Student: The target is a BTB domain-containing protein from Panagrolaimus superbus, possibly just one domain of it: MPKKSETFVNHSDVLCSQLWEQEESKDFTIIVDEKQVTAHKLVLATRSPVFARMFQSDLKEAKENKVEIKDFSFEIVEAAIKLCYHHSLVPYATLNDKMILLQFYDKYNIQPLKDDLEAELISEIDESNML

The starting design is a 75-residue minibinder: SGEEELRQAIKNFQRDYVKKVIDEIKDSDDVKARIALKLLRHIYRLFTEPGLEIPFKGLENLGEIIMEIVSFLNQ

Here is the predicted structure of the unmutated complex.
């Protein structure tokens, strides 16, 4: 018997993926190493008080709808932003990559994703000592 | 037994090493230190949990994790 919550979660997952792929509605650009990650301001502001304050400011980033990030690699930024849309982490992410994602979430104050990733790492540590 | 003495020696070394790193970074405001502290304190708790037996493979895995955390701190 398919459960109502299970069906609803599946449609929510599809909607998140569709929203991430809907390039034409994205209204913000993040520049990393001459590459770009585009996103929806509403998604970023909902997840990050730092982005929310940036968008409400008189700063150039708010006026130009873009920001350059120099302290994280493109791969890390793309992953971090995808996860704001409830995308699953790539199964190949290393421990080092996950710790760097924690730095990103701390800097941009994306607390629920930070908490979830910390719990995942702690669970992985617990699993590692059992074998 | 000799194997149990060896296992305990490895565990004690790793525990003391983790404690040393914790003490070195516990007062840092740096974000990498804060991330590493949370993980290292959890590992330290595993090494100090009464009655928790960590097999040799577990100690090997934890050793690798500890080294990765220390490497992250130095990046």
């Amino acid at each position: 018997m398919p459960k109502k919550s299970e069906t609803f979660v599946n449609h929510s997952d599809v909607l998140c993926s569709q929203l991430w792929e809907q390039e034409e509605s994205k209204d913000f650009t993040i520049i990393v190493d001459e590459k770009q990650v585009t996103a929806h301001k509403l998604v970023l502001a909902t997840r990050s008080p730092v982005f929310a304050r940036m968008f409400q400011s008189d700063l150039k980033e708010a006026k130009e709808n873009k920001v350059e990030i120099k302290d994280f690699s493109f791969e890390i930024v793309e992953a971090a932003i995808k996860l704001c849309y409830h995308h699953s982490l790539v199964p190949y992410a290393t421990l080092n990559d996950k710790m760097i994602l924690l730095q990103f979430y701390d800097k941009y104050n994306i607390q629920p994703l930070k908490d979830d990733l910390e719990a995942e790492l702690i669970s992985e540590i617990d699993e590692s000592n059992m074998l | 037994s000799g194997e149990e003495e060896l296992r305990q020696a490895i565990k004690n070394f790793q525990r003391d090493y983790v404690k040393k790193v914790i003490d070195e970074i516990k007062d840092s405001d740096d974000v990498k230190a804060r991330i590493a502290l949370k993980l290292l304190r959890h590992i330290y708790r595993l090494f100090t949990e009464p009655g928790l037996e960590i097999p040799f493979k577990g100690l090997e895995n934890l050793g690798e994790i500890i080294m990765e955390i220390v490497s992250f701190l130095n990046q």

Where do they meet?

Tutor: The structures and outcomes here all come from prediction, and none is an experimental measurement. The site is mostly helical, with a hydrophobic patch of target L95, M99, I100, L102, L121, I122 and I125. Around it lie polar N96, Q103, S128 and N129, charged D106, K114, E118 and D126, and L131 in a loop. The binder covers it mainly with helices 2 and 3. Each round mutates the binder and compares the result with the incumbent, the best design so far.

Student: In the first round, is L46Y predicted to weaken the interaction?

Tutor: Yes, severely. Binder L46, in helix 2, only grazes target I125, D126 and N129, yet tyrosine there leaves no reliable model of the complex. Perhaps there is no room for a large ring with a polar tip.

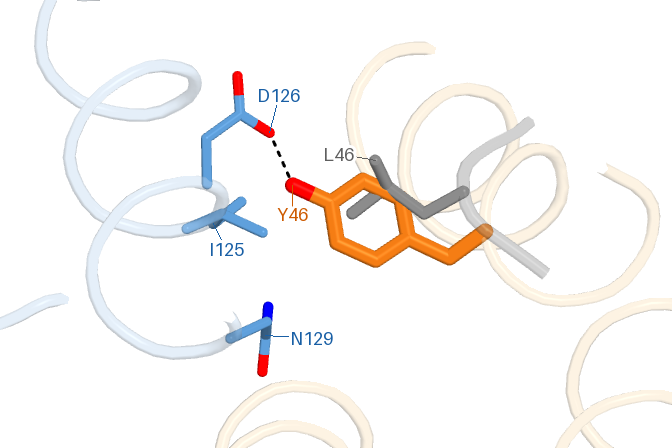
L46Y near target I125, D126 and N129, with the old side chain gray, the new one orange and the target's residues blue. These views use one predicted model apiece and draw its polar contacts as dashes; a bond that most other predictions lack is treated as absent in the text.

Student: Does E68Q enhance predicted binding?

Tutor: No, it is about the same. In helix 3, glutamine rests against target L95 just as glutamate does. Removing the charge while keeping the shape seems to matter little, and the starting design remains the incumbent.

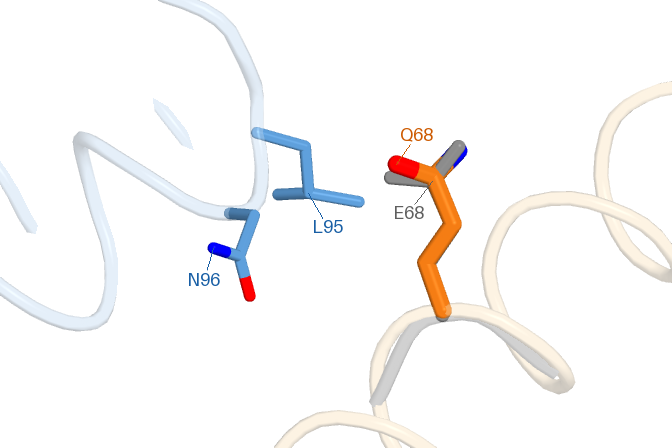
E68Q beside target L95 and N96.

Student: Is I54E+I69L worth pursuing?

Tutor: No, it is predicted to bind far worse, with no dependable docked structure. In the incumbent, loop residue I54 touches target N129, and I69 in helix 3 sits against M99. A new charge in the loop or altered branching in the helix could each disturb the fit.

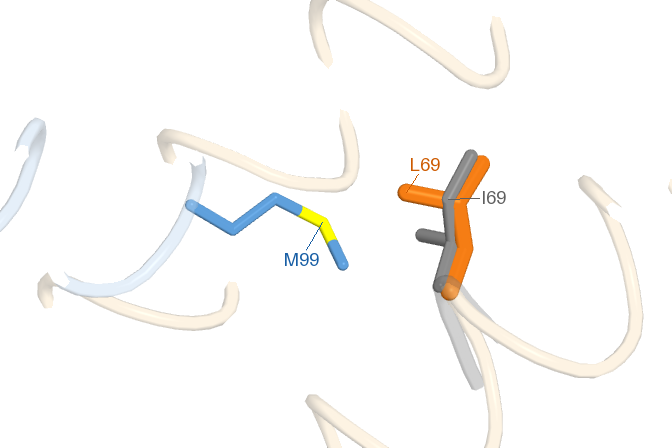
I69L and target M99.

Student: Does K57E weaken the modelled interaction?

Tutor: No, it is essentially unaffected. Both side chains lie against target L131 from helix 3, which suggests that this contact uses their carbon stems, whatever the charge. The incumbent keeps K57.

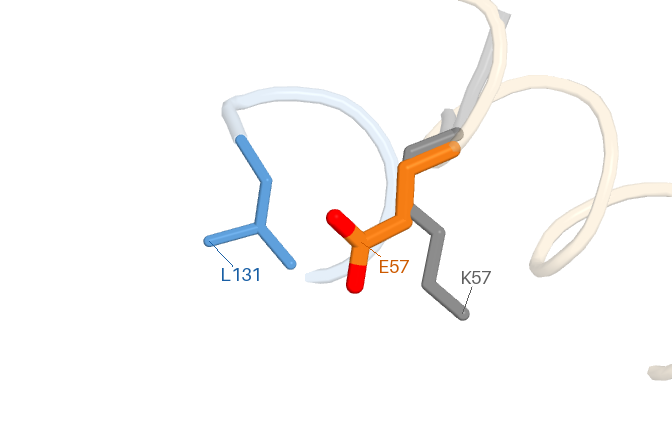
K57E next to target L131.

Student: Does Q14A+E68T enhance binding in the prediction?

Tutor: Yes, greatly, and it becomes the incumbent. T68 keeps the contact with target L95 and also touches N96, so a short, branched side chain may fit well there. Position 14, in helix 1, has no lasting target contact before or after, though alanine generally favors helices. Because the mutations arrive together, neither can take the credit alone.

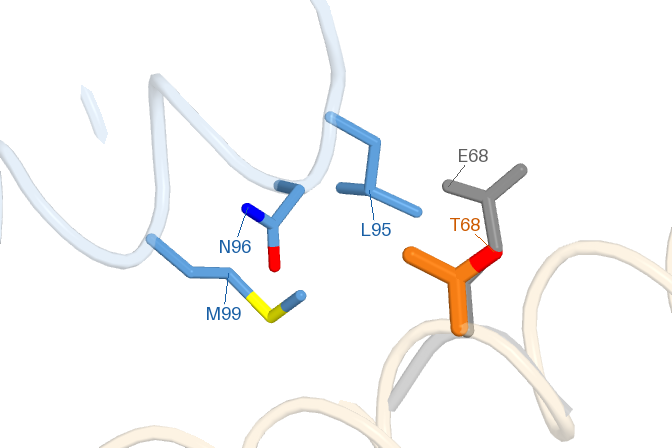
E68T with target L95, N96 and M99.

Student: On that new incumbent, is I35M worth pursuing?

Tutor: No, predicted binding is much worse. I35, in helix 2, nestles against target M99, L102 and Q103. Methionine keeps L102 and Q103 but trades M99 for D106, and binder R34 loses its salt bridge to D106. The longer, unbranched chain apparently fits this hydrophobic spot poorly and disturbs its neighbor.

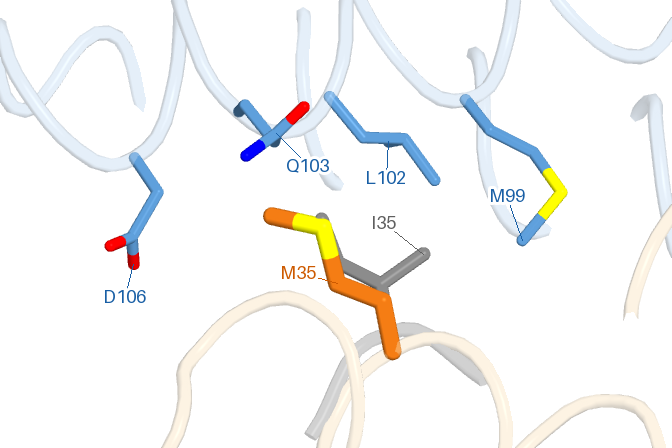
I35M among target M99, L102, Q103 and D106.

Student: Is R34N+I43F expected to weaken the interaction?

Tutor: Yes, plainly. In helix 2, R34 pairs with target D106 while lying near the like-charged K114; the short, neutral asparagine holds no target contact. F43, in the same helix, still meets I125, but packing shifts around it. Binder L62 gains I125 and S128, while I65 loses I125 and H42 stops packing against D126. Either mutation could contribute.

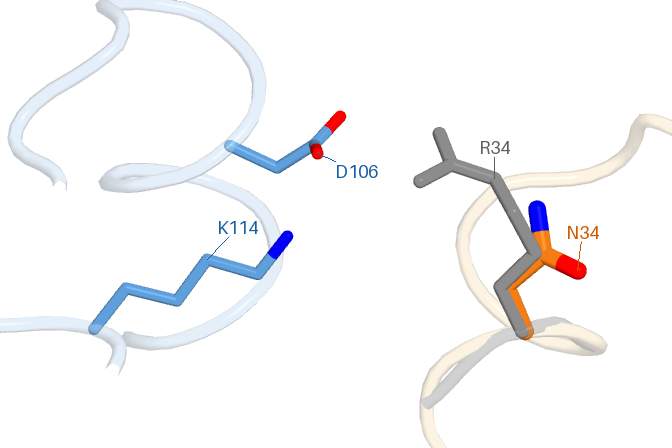
R34N with target D106 and K114.

Student: Does R34Q+I35M enhance modelled binding?

Tutor: No, it reduces it sharply. Q34 gives up the salt bridge to target D106, and M35 again shifts from M99 toward D106. I35M does comparable harm alone, so this says little about glutamine at 34.

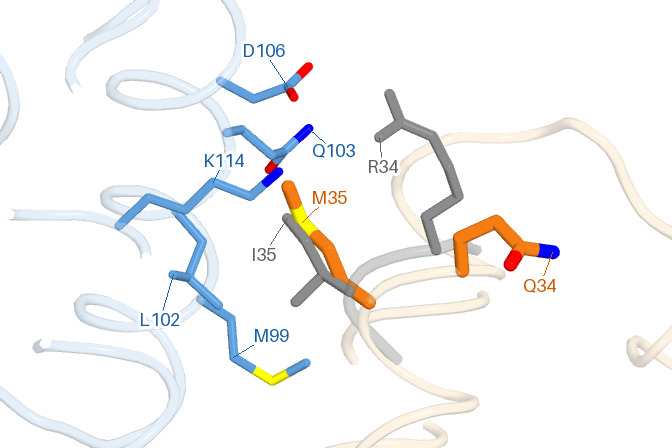
R34Q+I35M with target M99, L102, Q103, D106 and K114.

Student: Is F72Y worth pursuing?

Tutor: Not for binding, which is predicted to be about unchanged. F72, in helix 3, covers target M99, I100 and Q103. Tyrosine loses I100 but adds a hydrogen bond to Q103, plausibly an even trade. The incumbent keeps F72.

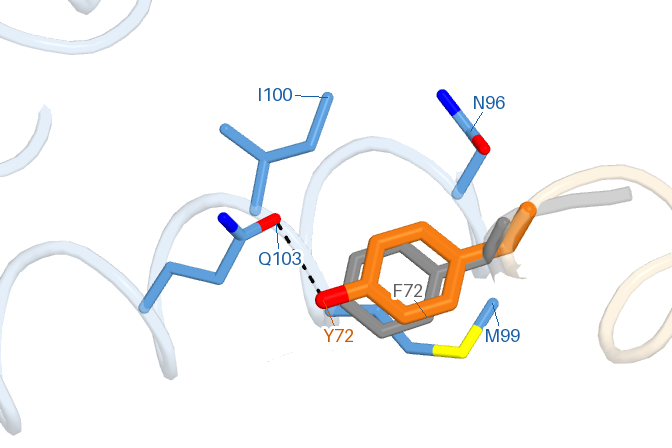
F72Y with target N96, M99, I100 and Q103.

Student: Does I43F by itself weaken the predicted interaction?

Tutor: Yes, greatly. The ring still touches target I125, and binder L62 gains S128, but I35 loses M99, I65 loses I125, and H42 no longer packs against D126. The extra bulk probably displaces the surrounding contacts. I43F could therefore account for the loss with R34N+I43F, though the contacts don't explain why that pair suffers less.

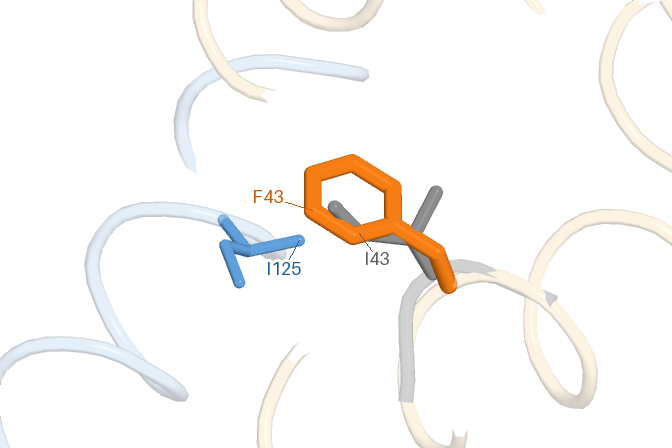
I43F against target I125.

Student: Does K32R enhance computed binding?

Tutor: No, it is practically unaltered. In helix 2, either long, flexible, positive side chain lies against target Q103. The incumbent keeps lysine.

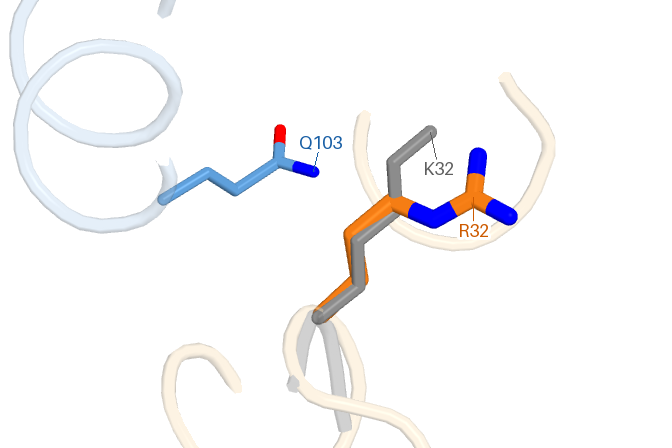
K32R beside target Q103.

Student: Is L52Q+F72L worth pursuing?

Tutor: No, it is expected to bind far worse. In the loop, Q52 turns a glancing contact with target N129 into a hydrogen bond. But L72 holds only M99, giving up I100 and Q103, while binder I35 loses M99 and H42 loses its packing on D126. I suspect the missing aromatic ring, although neither mutation appears alone.

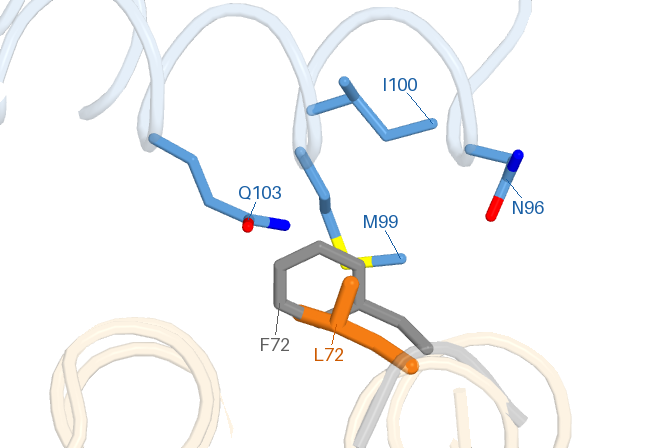
F72L with target N96, M99, I100 and Q103.

Student: Does K20R weaken the interaction?

Tutor: No, the prediction is that it clearly tightens, and K20R joins Q14A+E68T in the incumbent. Neither lysine nor arginine at this helix 1 position makes a steady target contact, so the contacts don't explain the gain. An effect on the binder's own fold is only a guess.

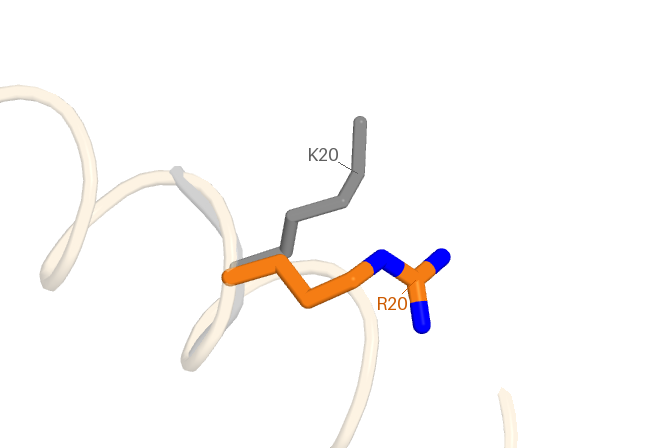
K20R, with no target residue close enough to be drawn.

Student: Does I35R+I69V enhance predicted binding?

Tutor: No, it reduces it drastically, and the binder finds no convincing placement. Both isoleucines pack against target M99 in the incumbent. Arginine brings a charge to that hydrophobic surface and valine offers less side chain to cover it, so either could be responsible.

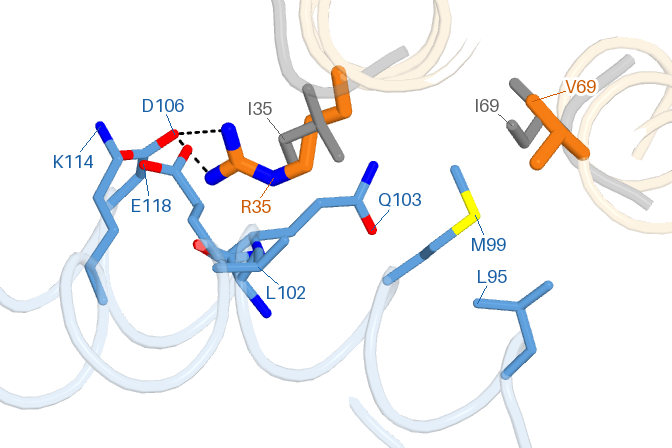
I35R+I69V with target L95, M99, L102, Q103, D106, K114 and E118.

Student: Is K57R worth pursuing?

Tutor: No, it binds worse in the model. K57 only brushes target L131 in this incumbent, whereas arginine packs against it, and binder R34 is no longer close to K114. Neither change looks harmful, so the contacts leave this loss unexplained.

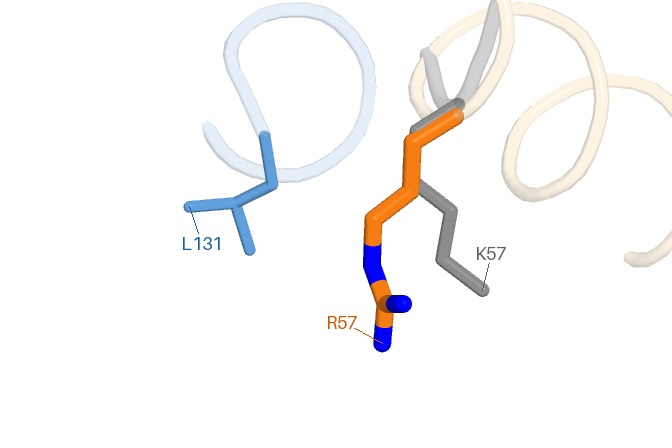
K57R next to target L131.

Student: Is I35L+N61M predicted to weaken the interaction?

Tutor: Yes, by a wide margin. L35 keeps target L102 and Q103 but loses M99. In helix 3, M61 touches E127 and S128 but cannot make asparagine's hydrogen bond to the S128 backbone. Nearby, binder L46, L52 and L62 gain contacts, while L62 loses N129. The lost M99 packing and the lost hydrogen bond are both plausible causes.

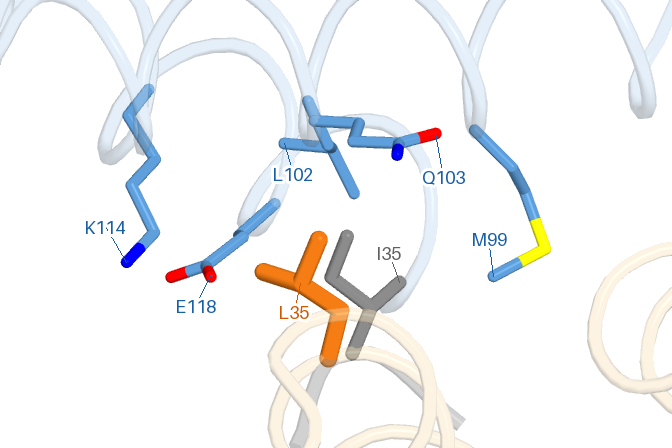
I35L with target M99, L102, Q103, K114 and E118.

Student: Does I35L+T68I enhance binding?

Tutor: No, the modelled binding drops steeply. I68 touches target L95 and N96, where T68 in this incumbent holds only L95. L35 once more loses M99. That recurring loss points toward position 35, suggesting that isoleucine's branching matters, but it doesn't clear T68I.

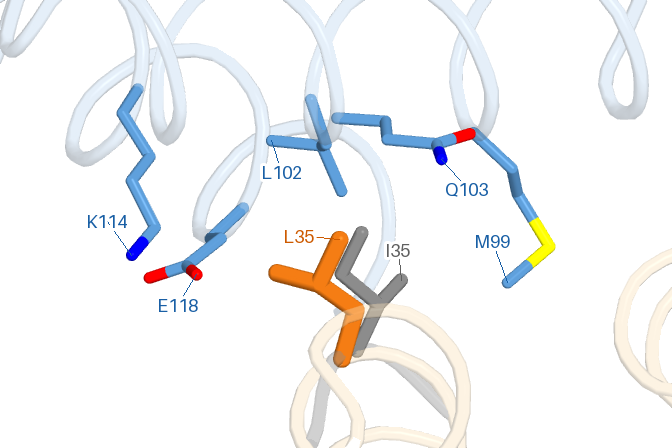
I35L and the surrounding target M99, L102, Q103, K114 and E118.

Student: Is R34K+I65M worth pursuing?

Tutor: Not for binding; the prediction is about level, so the incumbent stays. K34 loses the salt bridge to target D106, but also the unfavorable closeness to K114. M65, in helix 3, keeps isoleucine's contacts with L95 and I125, and binder L46 now packs on I125. The salt bridge may be dispensable, or the two mutations may offset each other.

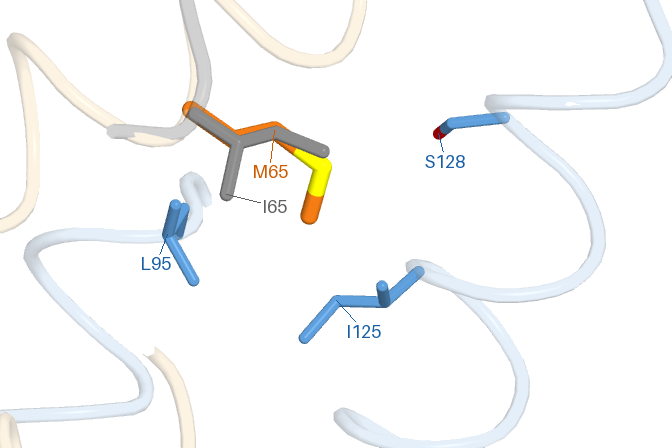
I65M with target L95, I125 and S128.

Student: Does K32H weaken the computed interaction?

Tutor: Yes, greatly. Histidine hardly reaches target Q103, which both lysine and arginine lie against. Its shorter, stiffer, mostly neutral side chain may be a poor substitute for theirs, though the visible change is small for so large a loss.

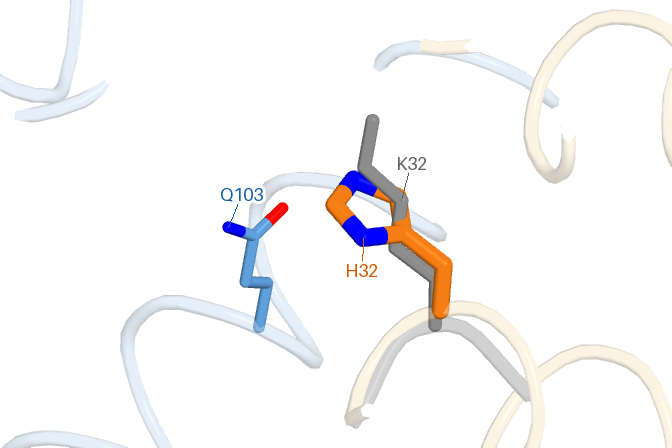
K32H beside target Q103.

Student: Which design comes out best overall?

Tutor: The one carrying Q14A+K20R+E68T. It has a confidently modelled interface and is predicted to bind far better than the start: SGEEELRQAIKNFARDYVKRVIDEIKDSDDVKARIALKLLRHIYRLFTEPGLEIPFKGLENLGEIIMTIVSFLNQ

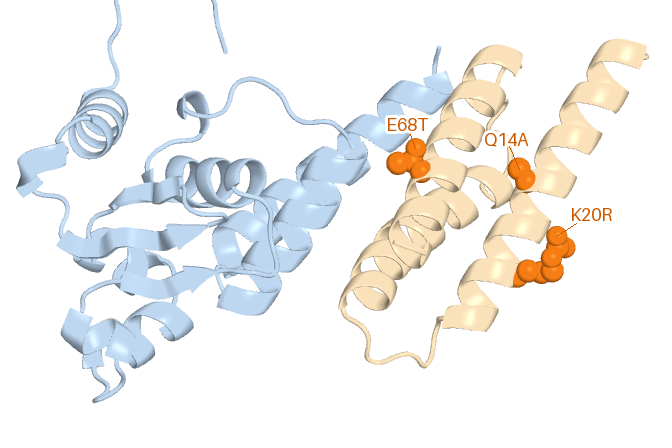
The final complex, with the target pale blue, the binder pale orange and the side chains that differ from the start as orange spheres.

Student: What does this target want from a binder?

Tutor: The predictions favor closely fitted hydrophobic side chains over target M99 and I125. Binder I35, L39, I69 and F72 gather around M99, while L39, H42, I43 and I65 cover I125. Keep isoleucine at 35, since every variant replacing it loses heavily, and an aromatic ring at 72, where tyrosine does about as well as phenylalanine. Keeping I69 is prudent, though its replacements appear only in pairs.

Around that core, the favored design has salt bridges from binder R34 to target D106 and from K38 to E118, and hydrogen bonds from H42 to D126, N61 to the S128 backbone and Q75 to N96. Their individual worth is unsettled. Position 32 favors a long, positive side chain against Q103. T68 beside target L95 is favored together with A14, and R20 helps from outside the interface.

The predictions argue against bulky rings at 43 and 46, histidine at 32 and arginine at 57, and against accepting new contacts at the edge in exchange for packing on M99 and I125.